# A helical minibinder against an AcrR-family regulator

The target is an AcrR-family DNA-binding transcriptional regulator from Rhodobacterales. Its site mixes exposed hydrophobic side chains with charged and polar ones, spread over helices and loops. A binder must cover the nonpolar surface while leaving each polar group either a partner or access to water.

Target sequence: MPPAKEHAASGKRLRTARAIQQATLQLATEHGYHAVTTDMIAERAGISRRTFFNHYQNKQDAIVGPKVDRFGQAYDWFVTSDGGLLSDLQILVRQVVAEASPDPSVIRNIGKVLGDSPDLQPVFSATIANLTRELEPLLSRRLGTEREPVAHLIAHLVSQAIAHSFRDWTVDNETALEQVVEKANSNIRFVVQTLGPG

Starting minibinder, 76 residues: SEEEELRKHLRTLERVMPLLKAKYEEDMADLKEELKGAGGKDREMILYEMKLVENAYKSTMAFLNKQKSKVEAALA

The two are predicted to dock like this:
């Protein structure tokens, strides 16, 4: 267990990063993304410009938000499980979605901003890449080093399934977050069924 | 077999739930400790994070309990 002091400092940094993201999304929704400045974000978030740049290089990064980095501690069960990979992935997907996006309103606001500003497609791609990056080490550890290319492919597949489900969800109601998980898992299962017994 | 896969799924659900509970309790204990020294905006941010952690935990456990019930029914 890490010392409580290190946890508190890491937790405070993450809280600030999320508050900055939320201020950025609120301003983009209110004024349009291109009208938003880092000065506006700092004012809305109640921070200095220096604090903003301690967390993000630019406002595009602030839309994406902080990387999840509590990897391994809550996910160790997946590496050591003797269960079926597909059923284990279903549980993993729920865990990842809950921890990567604890506030559904943030995801809906990201969707609105991307819809209003098509030139932000790299922001969406970066969000998927972050999810892939989070998943890949778990799969590599579970499958073994001889299967690293397969681990990468599965991580990417899972991330894309989640992303497709979130895209659909941004037009629905708040109860749809459970549906994001169910749809992602259904699509993953269908890929396995479609490719057939191998 | 289908029954064998259902039993593996049940074992995994039963392993994961205590681990998530332990993580939740640790995270909340850390936040409660941090709250003791906080005031103003810092206090509000910590209270908000506690709400998010609790909501994520409760929703995940509800999902896992639902999956467990479905597996138990299929095995009955």
């Amino acid at each position: 267990m890490p010392p409580a002091k290190e946890h508190a400092a890491s937790g405070k940094r993450l809280r600030t990063a999320r508050a900055i993201q939320q201020a950025t999304l609120q301003l983009a929704t209110e004024h349009g993304y291109h009208a938003v400045t880092t000065d506006m974000i700092a004012e809305r978030a109640g921070i200095s410009r220096r604090t903003f740049f301690n967390h993000y290089q630019n406002k595009q990064d602030a839309i994406v938000g902080p990387k999840v980095d509590r990897f391994g501690q809550a996910y160790d069960w997946f590496v050591t499980s003797d269960g079926g990979l597909l059923s284990d992935l279903q549980i993993l997907v729920r865990q990842v979605v809950a921890e990567a996006s604890p506030d559904p309103s943030v995801i809906r606001n990201i969707g609105k901003v991307l819809g209003d500003s098509p030139d932000l497609q790299p922001v969406f791609s970066a969000t998927i890449a972050n999810l892939t990056r989070e998943l890949e080490p778990l799969l590599s550890r579970r499958l073994g080093t001889e299967r690293e290319p397969v681990a990468h492919l599965i991580a990417h597949l899972v991330s894309q399934a989640i992303a497709h489900s979130f895209r659909d969800w941004t037009v629905d109601n708040e109860t749809a977050l459970e549906q994001v998980v169910e749809k992602a898992n259904s699509n993953i299962r269908f890929v396995v069924q479609t490719l057939g017994p191998g | 077999s289908e029954e064998e896969e259902l039993r593996k799924h049940l074992r995994t659900l039963e392993r994961v739930m205590p681990l998530l509970k332990a993580k939740y309790e640790e995270d909340m204990a850390d936040l409660k400790e941090e709250l003791k020294g906080a005031g103003g905006k810092d206090r509000e941010m910590i209270l908000y994070e506690m709400k998010l952690v609790e909501n994520a935990y409760k929703s995940t456990m509800a999902f896992l309990n639902k999956q467990k019930s479905k597996v138990e029914a299929a095995l009955a």

All structures here are computed, so every effect on binding is a prediction, not a measurement. Each step is compared with the reference, the best design up to that point.

## 1. Serine 59 to alanine and phenylalanine 63 to tryptophan

On the binder's second helix, Ser59 hydrogen-bonds to target Arg94 through both backbone and side chain, and Phe63 rests against target Arg94 and Val181. Modelled with the target, the double variant is seemingly a far stronger binder, and it becomes the reference.

Ala59 keeps the backbone bond. Trp63 keeps the old packing, reaches target Ile91 and hydrogen-bonds to target Glu182, while binder Thr60 gains a bond to target Arg94. The larger indole plausibly covers this patch better, although neither mutation can be credited alone.

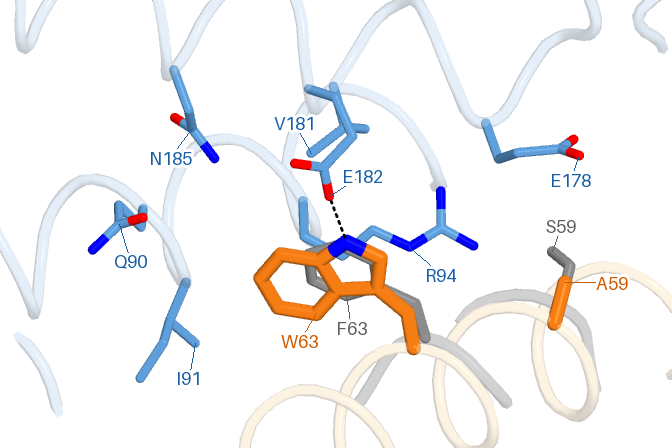
Serine 59 to alanine and phenylalanine 63 to tryptophan near target Ile91, Arg94, Val181 and Glu182, with old side chains gray, new ones orange and target residues blue. Throughout, dashed lines are the polar contacts of just the one model drawn; the text follows the consensus of the predictions, so the two can differ.

## 2. Histidine 9 to leucine

His9, on the binder's first helix, lies against target Ser87 and Ile91. Introducing leucine decreases the predicted affinity, and the mutation is dropped. Leu9 touches only target Ser87. A purely nonpolar side chain may be ill suited beside this hydroxyl and the adjoining loop backbone.

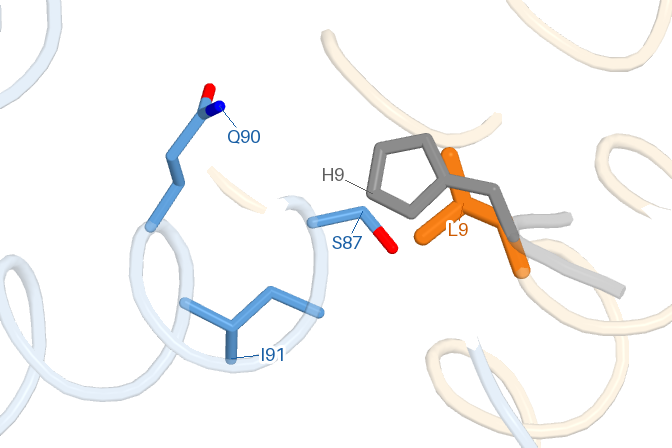
Histidine 9 to leucine, with target Ser87, Gln90 and Ile91.

## 3. Leucine 52 to tyrosine and glutamine 67 to tyrosine

On the second helix, binder Leu52 meets the target loop at Pro102 and Asp103, while binder Gln67 only grazes target Glu182. In the calculation, the pair appears to compromise binding severely, so the reference stands. The model cannot place the variant reliably. Tyr52 might crowd the loop, but there are no dependable contacts to show which mutation is responsible.

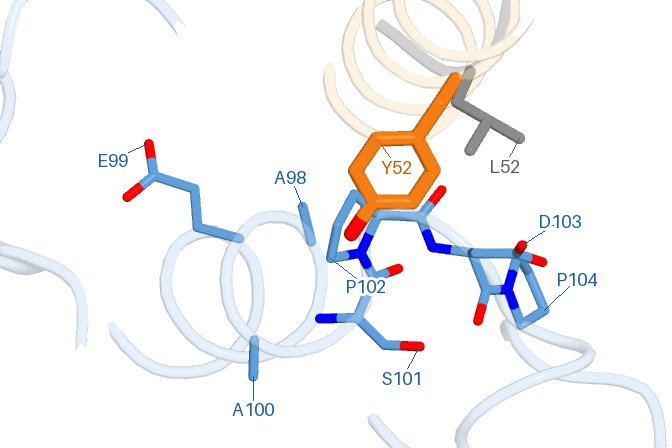
Leucine 52 to tyrosine, with the variant laid onto the reference pose near target Pro102 and Asp103.

## 4. Isoleucine 46 to asparagine

Binder Ile46, on the second helix, leans on target Arg15. The predicted consequence of asparagine is preserved binding, and the reference is unchanged. Asn46 contacts the same arginine, which suggests that this position does not require a hydrophobic side chain.

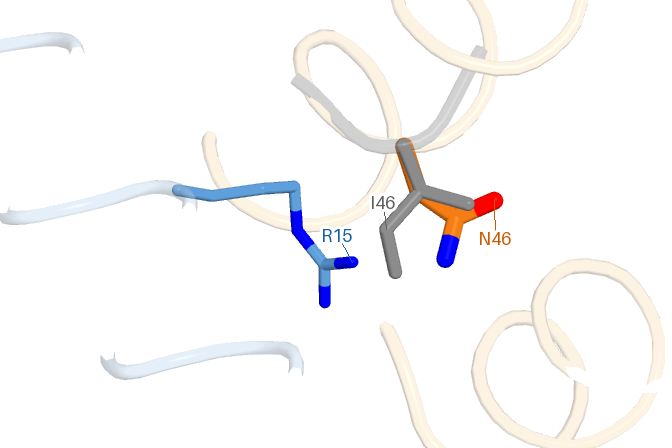
Isoleucine 46 to asparagine beside target Arg15.

## 5. Leucine 13 to phenylalanine

Leu13, on the binder's first helix, sits against target Ile91. According to the model, phenylalanine likely diminishes binding greatly, and leucine stays. Phe13 still touches target Ile91, but binder His9 loses that residue and binder Thr60 loses target Arg94. The bulky, rigid ring may disturb how both helices seat.

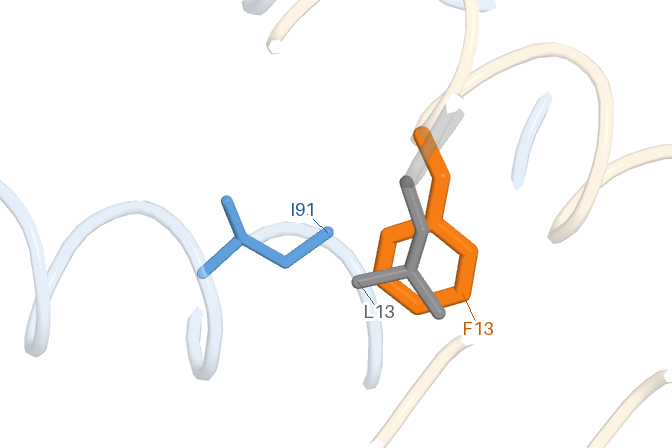
Leucine 13 to phenylalanine beside target Ile91.

## 6. Threonine 12 to tryptophan and arginine 15 to tyrosine

On the first helix, binder Thr12 touches target Trp77 and Ile91. The binder's own Arg15 lies along target Trp77 and hydrogen-bonds to target Thr80. In the modelled complex, this variant is seemingly a far weaker binder, and it is set aside.

Trp12 extends to target Arg94 and Gln95, hydrogen-bonding to the latter, while Tyr15 meets target Ala74 and Trp77 without the bond to Thr80. The binder shifts position, and its Leu13 leaves target Ile91. The two rings together probably gain their contacts at the expense of the overall fit.

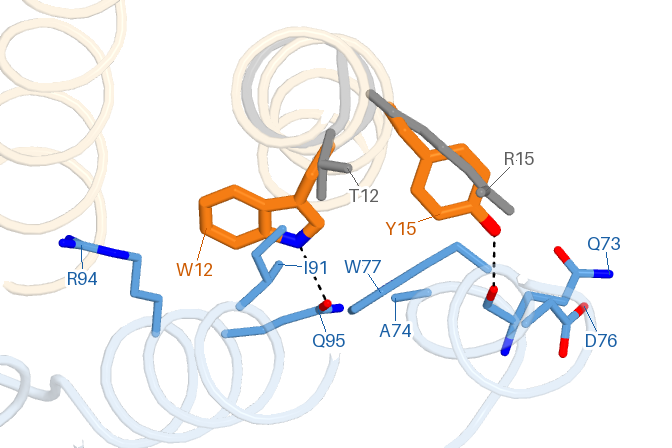
Threonine 12 to tryptophan and arginine 15 to tyrosine, with the old binder laid onto the new pose near target Ala74, Trp77, Ile91, Arg94 and Gln95.

## 7. Leucine 31 to valine

Binder Leu31, on the first helix, just brushes target Arg15. Introducing valine leaves the computed affinity essentially unchanged, and the reference stands. Val31 makes no lasting target contact, and binder Met45 also loses target Arg15. Both contacts presumably contribute little.

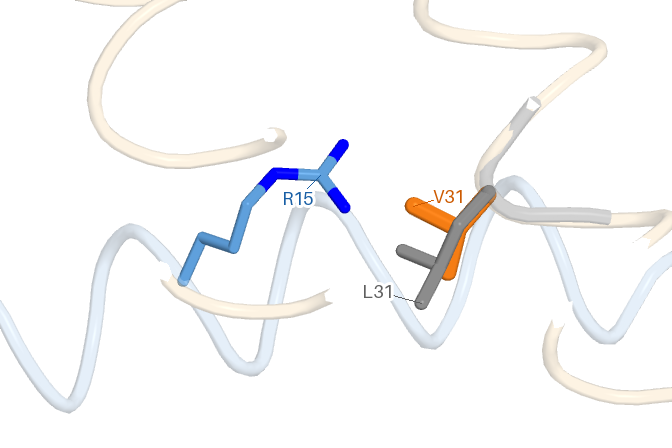
Leucine 31 to valine, with target Arg15.

## 8. Threonine 60 to alanine

Thr60, on the binder's second helix, lies against target Arg94 and hydrogen-bonds to it. In the prediction, alanine appears to boost binding, and this variant becomes the reference.

Ala60 scarcely reaches the arginine. Binder Thr12 and Val16 also lose target Ile91, and binder Leu19 loses target Trp77, so the contacts do not explain the gain. Alanine's greater helix propensity is one possible cause.

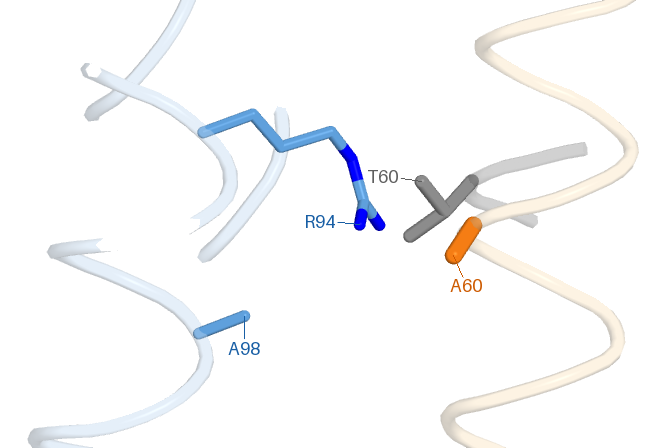
Threonine 60 to alanine near target Arg94 and Ala98.

## 9. Aspartate 42 to leucine and tyrosine 48 to arginine

On the second helix, binder Asp42 forms a salt bridge with target Lys12, and binder Tyr48 hydrogen-bonds to target Asp103. The expected consequence of the two mutations is greatly weakened binding, and neither is kept.

Leu42 instead rests on target Arg15, Arg48 finds no stable partner, and binder Lys41 loses its bond to the backbone of target Ala45. Removing an acid and adding a base probably sits poorly near the target's Lys12 and Arg15, although the two effects cannot be separated.

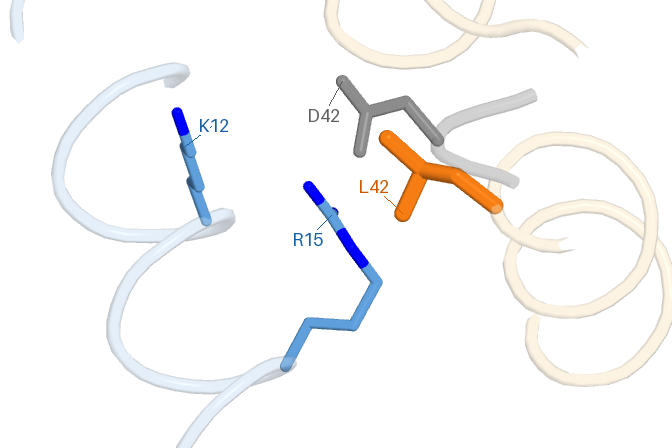
Aspartate 42 to leucine, with target Lys12 and Arg15.

## 10. Aspartate 42 to glutamate

Here binder Asp42, the salt-bridge partner of target Lys12, changes alone. By the model's account, glutamate likely has no appreciable effect on binding, and aspartate stays. Glu42 touches the lysine without forming the bridge, so a nearby negative charge may be sufficient.

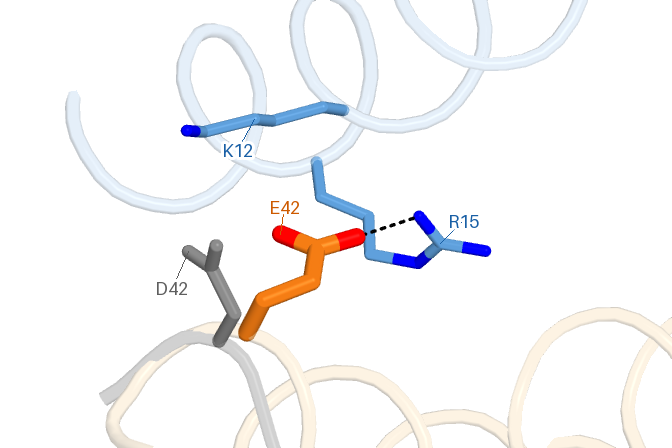
Aspartate 42 to glutamate, with target Lys12 and Arg15.

## 11. Leucine 20 to glutamate

Binder Leu20, on the first helix, touches target Gln95 in the starting design but has no consistent partner in the reference. The glutamate variant, as modelled, is seemingly a stronger binder and becomes the reference.

Glu20 hydrogen-bonds to target Gln95, while binder Val16 and Leu19 regain target Ile91 and Trp77, respectively. A carboxylate can accept a hydrogen bond from the glutamine amide, as leucine cannot, and this may steady the neighbouring packing.

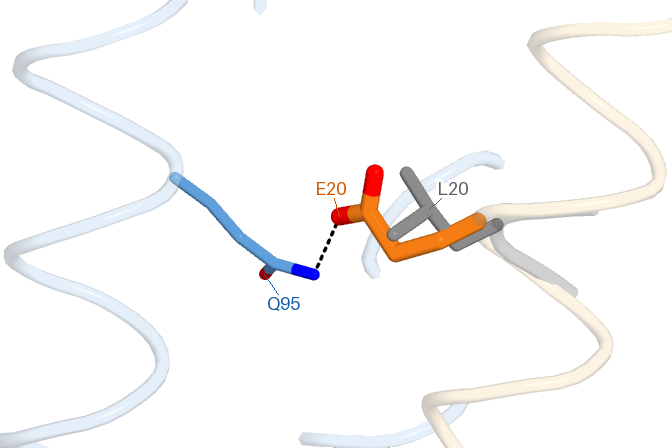
Leucine 20 to glutamate beside target Gln95.

## 12. Isoleucine 46 to valine

In the present reference, binder Ile46 makes only glancing contact with target Arg15. Introducing valine leaves the predicted affinity about the same, and the mutation is not kept. Val46 is equally marginal, consistent with a tolerant position at the edge of the interface.

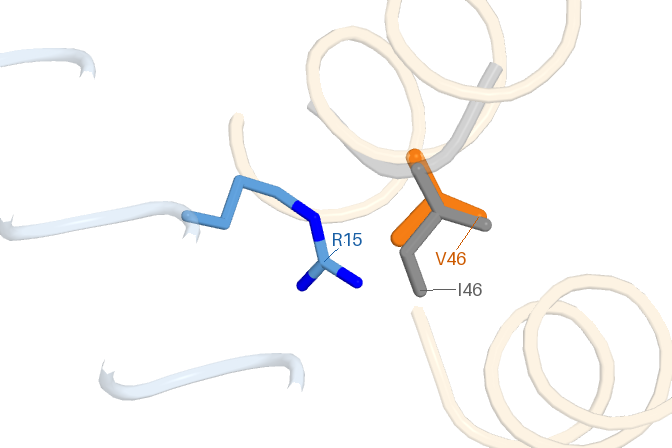
Isoleucine 46 to valine, with target Arg15.

## 13. Histidine 9 to asparagine

Binder His9 still contacts target Ser87 and Ile91. In the calculation, asparagine appears to be neutral, and histidine stays. Asn9 trades that packing for a hydrogen bond to the backbone of target Gly84. Leucine cannot offer such compensation, which may explain why the two replacements fare differently.

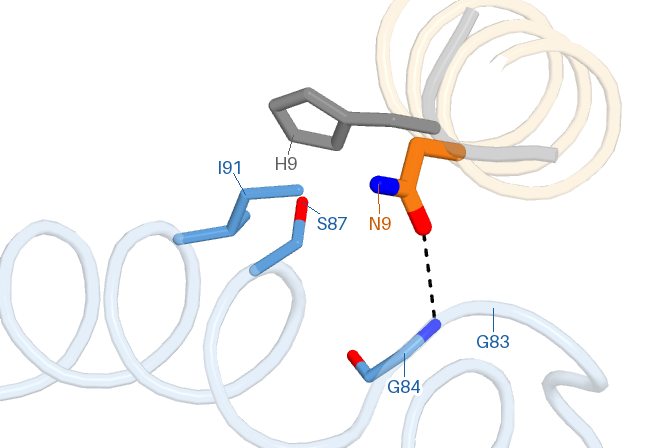
Histidine 9 to asparagine near target Gly83, Gly84, Ser87 and Ile91.

## 14. Valine 16 to isoleucine

Val16, on the binder's first helix, touches both target Trp77 and Ile91. The computed consequence of isoleucine is preserved binding, and the reference stands. Ile16 keeps both partners, so the patch apparently accommodates an extra carbon without rewarding it.

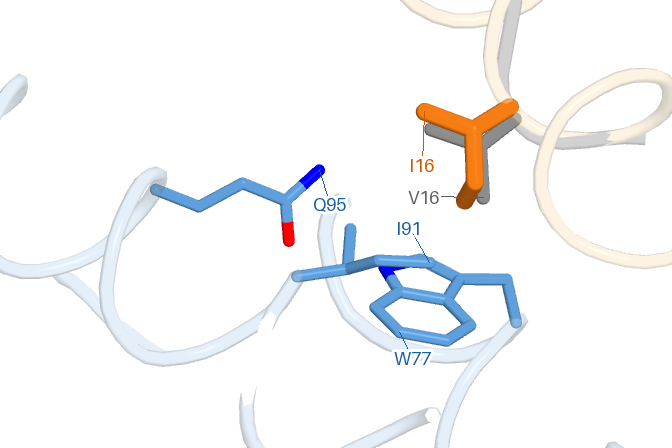
Valine 16 to isoleucine, with target Trp77, Ile91 and Gln95.

## 15. Glutamate 34 to arginine and tryptophan 63 to asparagine

Binder Glu34, on the first helix, forms a salt bridge with target Arg15, and binder Trp63 covers target Ile91 and Arg94. The model indicates that the pair likely diminishes binding sharply, and both mutations are dropped. No dependable binding geometry emerges. Charge repulsion and lost aromatic surface are both plausible causes, and this step cannot distinguish them.

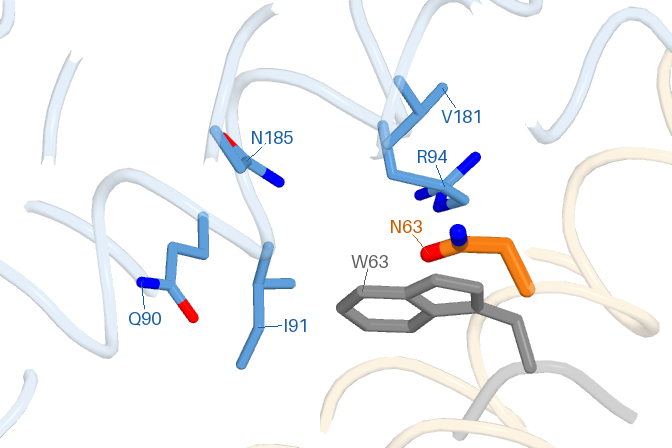
Tryptophan 63 to asparagine, with target Ile91, Arg94 and Val181.

## What this target wants from a binder

The best design overall is that of step 11, predicted to bind far better than the start. It carries serine 59 to alanine, phenylalanine 63 to tryptophan, threonine 60 to alanine and leucine 20 to glutamate.

Final sequence: SEEEELRKHLRTLERVMPLEKAKYEEDMADLKEELKGAGGKDREMILYEMKLVENAYKAAMAWLNKQKSKVEAALA

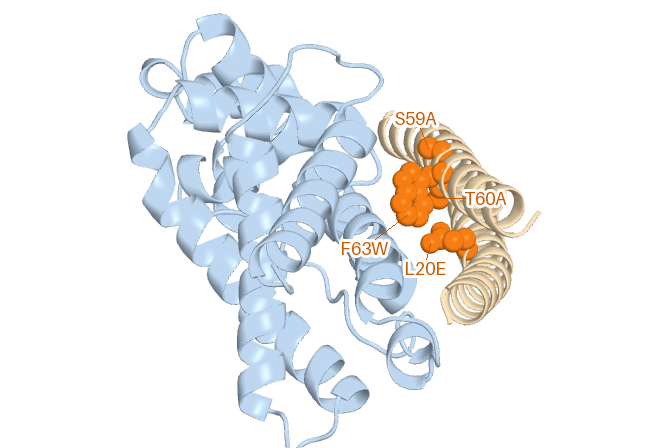
The whole final complex, with the target pale blue, the binder pale orange and side chains that differ from the start as orange spheres.

The predictions favor modestly sized side chains over target Trp77 and Ile91, supplied by binder Thr12, Leu13, Leu19 and valine or isoleucine at 16. Near target Arg94 they favor alanine at binder position 60 and, tested as a pair, alanine at 59 with tryptophan at 63.

Around this core, they favor polar partners: binder Glu20 for target Gln95, and histidine or asparagine at binder position 9. The best design also keeps acids at 34, 42 and 49 facing target Lys12 and Arg15, and Leu52 against the target loop at Pro102. Binder positions 31 and 46 tolerate the replacements tried.

The predictions argue against leucine at binder position 9 and phenylalanine at 13. On the evidence of paired mutations only, they also disfavor large aromatics at 12 and 15, tyrosines at 52 and 67, and giving up the acid at 42 or 34 together with Tyr48 or Trp63, respectively.